The target was a putative restriction endonuclease domain-containing protein from Cyanophyceae, and the sequence used may represent one domain of it.

Target sequence: MAGATRATITRDMPPPALVIEVVSPGEANRLRDYRYKHTEYAARAIAEYWIVDPETRQVTVCQWIEGQYEDTRLHGAEPIRSTVVPELTLTVDQLFAPGQE

The site combined hydrophobic strand residues (L18, I20, V22, W50) with a short helix (Q94 to F96), the loop preceding it and the C-terminal tail (A97 to E101). The binder was a 121-residue nanobody, numbered sequentially along its chain rather than by an antibody scheme.

Starting design: QVQLVESGGGLVQAGGSLRLSCAASGFPLLILSMAWYRQAPGKEREWVAAINALGGGTRYADSVKGRFTISRDNAKNTVYLQMNSLKPEDTAVYYCNVRALTVSRGIAQYWGQGTQVTVSA

Backbone model:
Amino acid sequence: MAGATRATITRDMPPPALVIEVVSPGEANRLRDYRYKHTEYAARAIAEYWIVDPETRQVTVCQWIEGQYEDTRLHGAEPIRSTVVPELTLTVDQLFAPGQE
Amino acid sequence: QVQLVESGGGLVQAGGSLRLSCAASGFPLLILSMAWYRQAPGKEREWVAAINALGGGTRYADSVKGRFTISRDNAKNTVYLQMNSLKPEDTAVYYCNVRALTVSRGIAQYWGQGTQVTVSA
């Protein structure tokens, strides 16, 4: 299930605001089934989560809005918008750009 | 907290090889890229190589192309620099650099404390 970097908050704190999952090679089919993550993260009250898929160069941002997750699929020059990190200035192209600066 | 621990430096004869490692831990959200820089005595720190942490590829400074290879172990958040055909001019303190997404600052950079590489003639 996990193959990703994430932020986690303990039981004695507010639920984690943002979880980020990175799809690993060889696990792509399971992690691309976002419905599986929707159920788990809804039960944990996760406000926003991302599925970062290096194979397809796509980021899906799933935000809890009025009782369900709303998914936004992003690629290319599209900016990643987050309610948890509102000052974020990052496009999908920038996320996957070769190293250096 | 965030930690970067370099290892693998040392003394080596010209023409020899070394492999540097940098283990990253404590990053709460997402590592975006990892890189190596170096600083020789009396010179400014210079970029050596970088790798995108999400499969976007690598880049190298012209002075090391064909001799150095950067790679990453995704499972352990560890970056490596394989240095072959070493020259006395490669003598420097080598620093690990990580660019990461954070909640508080958006994208931030982090530096290791460095590992010495000395190449004798």

Initially, binder L29 and L30 in CDR1 lay against target L18 and I20, and binder L101 in CDR3 against target W50. In CDR2, binder L54 met target V22, L95 and F96, while binder N52 hydrogen-bonded to the target backbone at L95 and A97. Binder W47, A50 and R59 lined the target's tail.

All structures and changes in binding were computed, not measured. Each variant was built on and compared with the baseline, the best design up to that point.

## Variant 1: position 106

G106L was predicted to bind far worse. Binder G106, in CDR3, had only grazed target E87, yet with leucine there the complex could not be modelled with confidence. So light a contact does not explain the loss, but the loop may need glycine's small size or backbone freedom. The starting design remained the baseline.

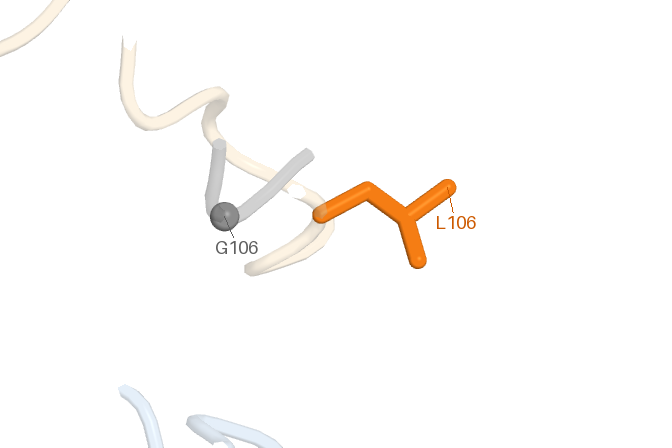
Close-up of G106L, with no target residue near enough to draw; close-ups show old side chains in gray, new ones in orange and target residues in blue. Only one of the repeated predictions is pictured each time, with dashes for its possible hydrogen bonds; the discussion ignores those that don't recur across predictions.

## Variant 2: position 33

Predicted affinity for the S33N variant went up. Binder S33, in CDR1, had made no consistent target contact, whereas asparagine hydrogen-bonded to the target backbone at A97 and P98. The longer amide side chain apparently reached exposed peptide groups that serine could not. S33N entered the baseline.

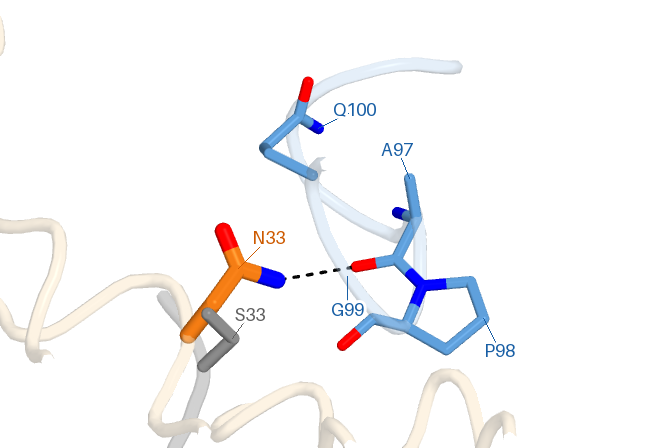
S33N beside target A97, P98, G99 and Q100.

## Variant 3: positions 29 and 30

With L29M+L30D, modelled binding worsened greatly. The binder's CDR1 leucines had rested on target L18 and I20, and the variant had no reliable binding mode. Placing charged aspartate against a hydrophobic strand was a plausible cause, although the methionine may also have contributed. Both leucines were retained.

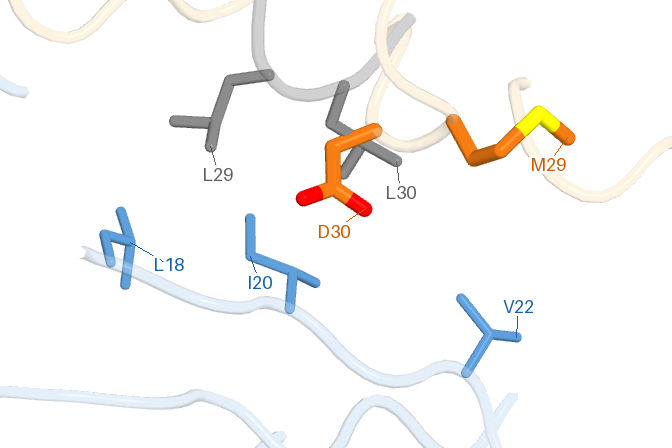
L29M+L30D overlaid on the earlier pose, near target L18, I20 and V22.

## Variant 4: positions 32 and 56

L32A+G56I probably brought a large loss in predicted affinity. Binder L32 in CDR1 had lightly touched target L90 and L95, and binder G56 in CDR2 had skirted target R57, F96 and P98. No dependable pose emerged after the edits. Alanine may have left a gap, or isoleucine may have crowded a tight turn. Neither edit was kept.

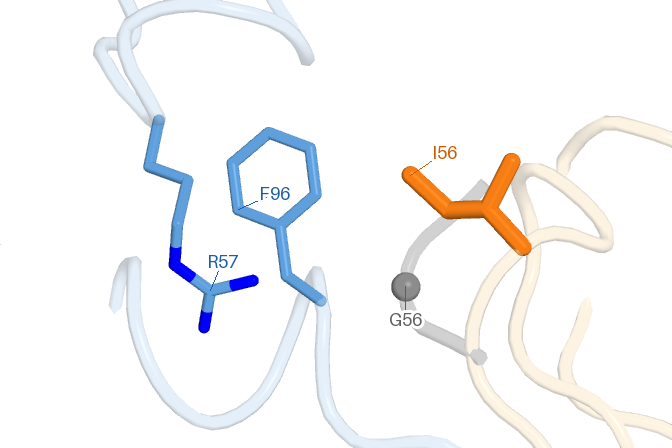
G56I overlaid on the earlier pose, near target R57 and F96.

## Variant 5: positions 99 and 101

Carrying R99E+L101S, the binder was expected to be far weaker than the baseline. In CDR3, binder R99 had leaned on target Q100 and binder L101 on target W50, but the variant could not be placed confidently. Serine offers little surface to an aromatic ring, and glutamate reversed a charge near the target's acidic tail, so either could have been responsible. The baseline stood.

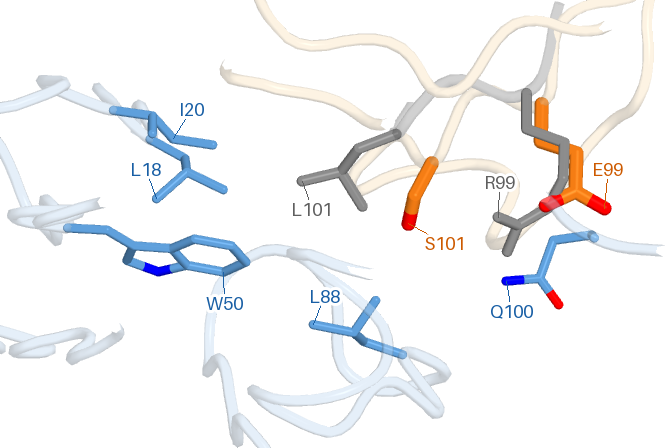
R99E+L101S overlaid on the earlier pose, with target L18, I20, W50, L88 and Q100.

## Variant 6: position 33

N33I was predicted to bind far worse. Binder N33 had hydrogen-bonded to the backbone of target A97 and P98, and isoleucine left the pose uncertain. Its branched, nonpolar side chain cannot form such bonds and may have obstructed the tail. Asparagine stayed.

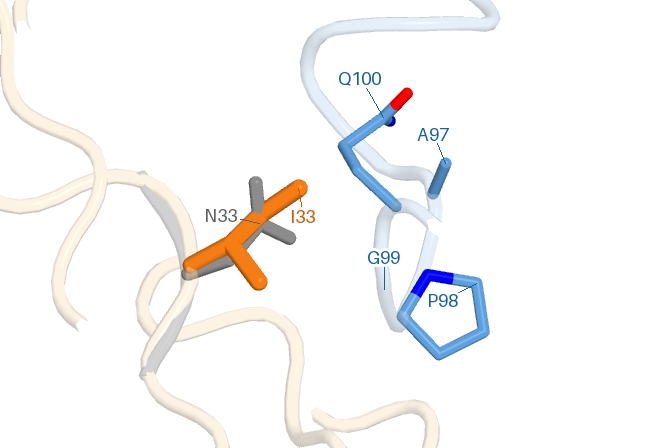
N33I overlaid on the earlier pose, beside target A97 to Q100.

## Variant 7: position 102

Predicted affinity for the T102H variant went down. At this CDR3 position, both threonine and histidine merely brushed target V85. Elsewhere, binder L29 lost target L18 and binder I107 lost target L90, while binder L101 and V103 gained target I9 and binder N33 settled against target P98. The larger ring may have acted indirectly, exchanging useful hydrophobic contacts for poorer ones. T102H was dropped.

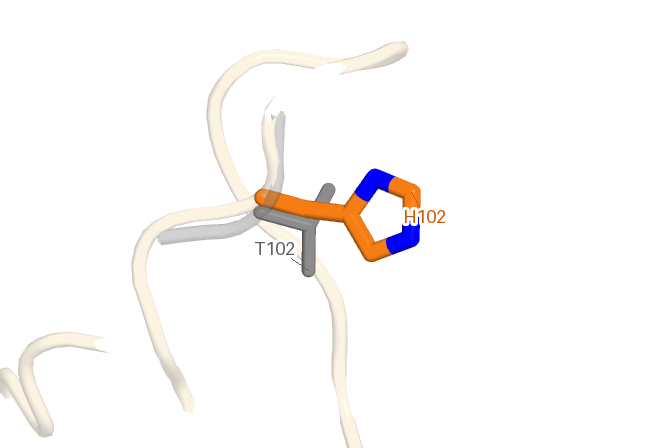
T102H, with no target residue near enough to draw.

## Variant 8: positions 104 and 105

With S104A+R105V, modelled binding improved. Both CDR3 positions made only marginal contact with target E87 before and after, and binder R105 had formed no salt bridge with it. The contacts therefore did not explain the gain, which might reflect the loop's own conformation. Both edits joined the baseline.

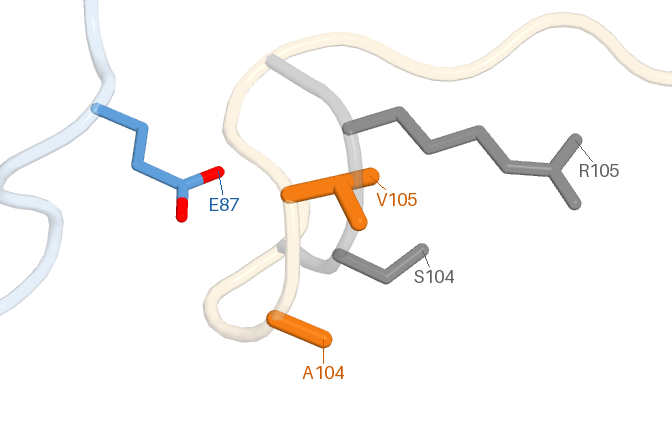
S104A+R105V near target E87.

## Variant 9: positions 55 and 57

G55T+G57D probably made no real difference to predicted affinity. In CDR2, binder G55 had lacked a stable contact, and threonine now met target F96. Binder G57 had just reached target P98, whereas aspartate lay against it and formed a salt bridge with target R57. The cost of desolvating a charge or replacing flexible glycines may have offset these additions. The pair was not adopted.

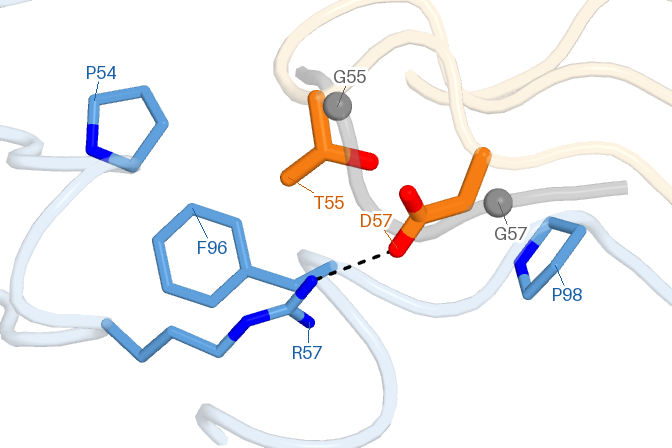
G55T+G57D with target P54, R57, F96 and P98.

## Variant 10: positions 32, 55 and 107

Carrying L32I+G55T+I107V, the binder was expected to be stronger than the baseline. Binder I32 sat firmly against target L95, which leucine had only grazed, and binder T55 again reached target F96. In CDR3, binder V107 kept isoleucine's contact with target L90 but not with L88.

Elsewhere, binder A50 gained contact with target G99, binder N33 lost its hydrogen bond to target P98, and binder W47 lost target E101. A closer fit around the target helix may have outweighed the losses, but no edit could be credited alone. All three were carried forward.

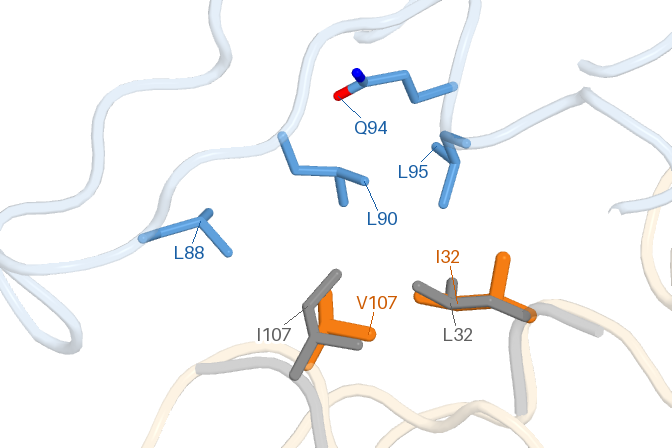
L32I and I107V with target L88, L90, Q94 and L95.

## Variant 11: positions 33 and 103

N33D+V103A was predicted to bind worse. Binder N33 had hydrogen-bonded to target A97 and rested on P98, whereas aspartate contacted target G99 instead. In CDR3, binder V103 had skimmed target V84 and V85, while alanine met target I9 and R11 and made a backbone hydrogen bond to the latter. Binder L29 also gained target I9.

Aspartate cannot donate a side-chain hydrogen bond to a backbone carbonyl, which could explain the loss, though its effect was not isolated. Both edits were discarded.

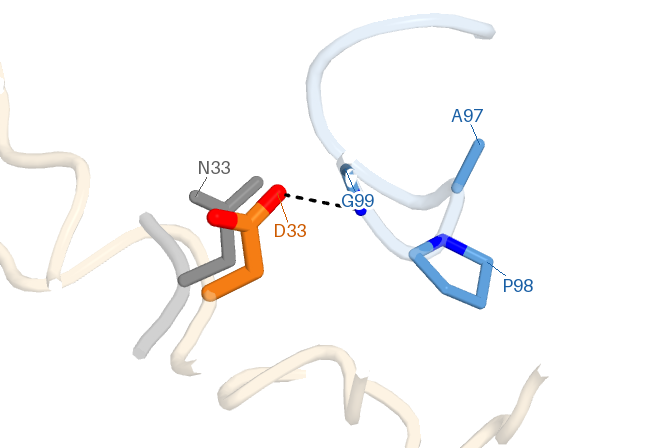
N33D beside target A97, P98 and G99.

## Variant 12: position 32

Predicted affinity for the I32V variant went down. Binder V32 still contacted target L95, as isoleucine had. Being one carbon smaller, it presumably filled the space beside the helix less completely. I32 was retained.

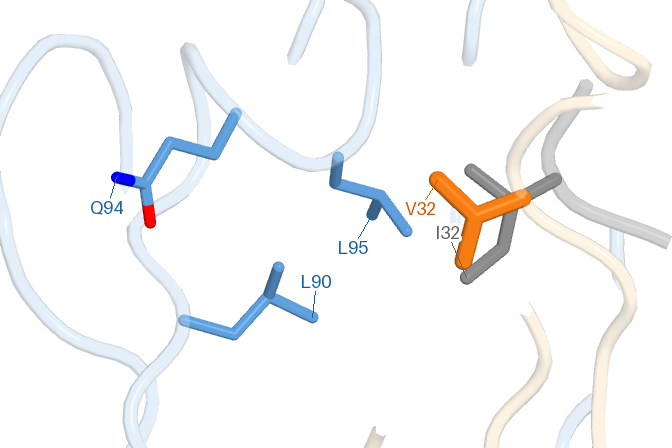
I32V with target L90, Q94 and L95.

## Variant 13: positions 55, 103 and 107

With T55D+V103I+V107G, modelled binding worsened greatly. Binder position 55 traded its contact with target F96 for a salt bridge to target R57, and position 103 went from brushing target V84 and V85 to meeting I9. Binder G107 lost valine's hold on target L90, and binder A50 lost target G99. The new charge pair apparently could not compensate for the hydrophobic contacts given up. The baseline was unchanged.

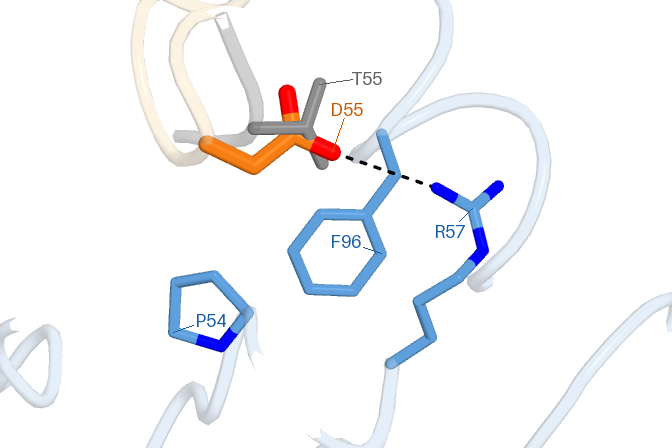
T55D with target P54, R57 and F96.

## Variant 14: positions 59 and 107

R59S+V107I probably left predicted affinity about the same. Binder R59, in CDR2, had lain along target P98 and E101 and formed a salt bridge with the latter, while serine only skimmed target P98 to Q100. Binder I107 contacted target L88 in place of L90. Binder N33 regained its hydrogen bond to target P98, and binder W47 regained target E101. Either the salt bridge contributed little or these gains balanced its loss. Neither edit was adopted.

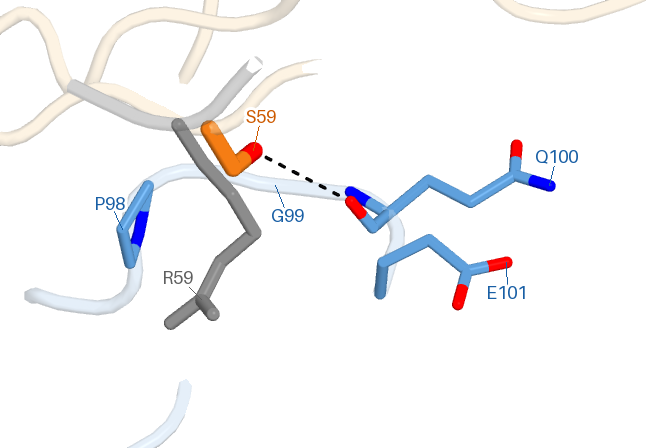
R59S with target P98, G99, Q100 and E101.

## Variant 15: positions 30 and 106

Carrying L30W+G106F, the binder was expected to be far weaker than the baseline. Binder W30 extended leucine's contact with target I20 to include A7, V22 and V52. Binder F106 made no lasting contact, where glycine had grazed target V85 and L88.

The pose shifted: binder A50 gained target P98, but binder L101 left target W50 and binder V107 left target L90. Either bulky residue could have displaced CDR3, although the outcome matched that of G106L alone. Both edits were set aside.

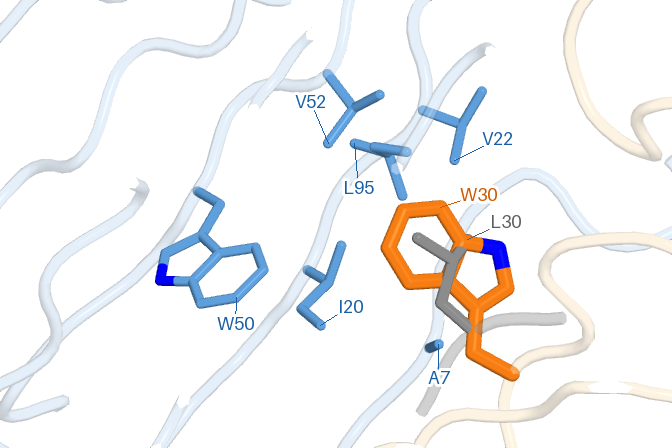
L30W with target A7, I20, V22, W50, V52 and L95.

## Variant 16: positions 54, 57 and 59

L54V+G57Q+R59H was predicted to bind worse. In CDR2, binder V54 kept target F96 and gained P54, but lost leucine's contacts with target V22 and L95. Binder Q57 engaged target P98 more fully than glycine had, and binder H59 kept P98 but lost the salt bridge to target E101. Because that bridge had been lost in R59S+V107I without a net penalty, valine's shorter reach was a plausible cause, though not an isolated one. The baseline was kept.

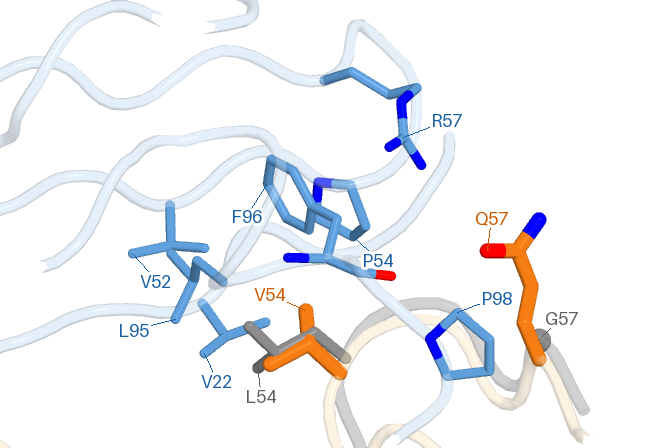
L54V and G57Q with target V22, V52, P54, R57, L95, F96 and P98.

## Final design

The best design was variant 10, carrying L32I+S33N+G55T+S104A+R105V+I107V. It was predicted to bind far better than the starting design, and its interface was modelled with confidence.

Final sequence: QVQLVESGGGLVQAGGSLRLSCAASGFPLLIINMAWYRQAPGKEREWVAAINALTGGTRYADSVKGRFTISRDNAKNTVYLQMNSLKPEDTAVYYCNVRALTVAVGVAQYWGQGTQVTVSA

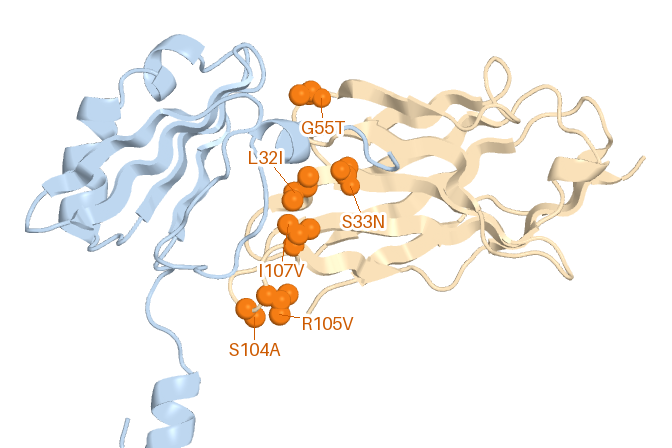
The final complex, with the target in pale blue, the binder in pale orange and side chains differing from the start as orange spheres.

## What the predictions favored

The predictions favored a binder that covered the target's hydrophobic surface with aliphatic side chains of suitable size. Binder L30 covered target I20, L54 met target V22, L95 and F96, and L101 met target W50. Binder position 32 preferred isoleucine to valine against target L95. Binder T55 rested on target F96, and position 107 accommodated valine or isoleucine near target L88 and L90.

Along the target's helix end and tail, the predictions favored neutral hydrogen-bonding groups. Binder N33 outperformed both serine and isoleucine and bonded to the backbone of target A97. Binder N52, never varied, bonded to the target backbone from L95 to A97. Binder Y37, W47, A50 and R59 lined the rest of the tail, with Y37 hydrogen-bonding to target Q100.

The predictions argued against bulk at binder G106 and histidine at position 102, despite their minimal target contact. Variants that shortened hydrophobic contact residues or made them polar generally fared poorly, although most carried several edits. Neither variant that added a salt bridge to target R57 improved predicted binding, so close hydrophobic fit and backbone hydrogen bonding appeared more valuable than extra charge pairs.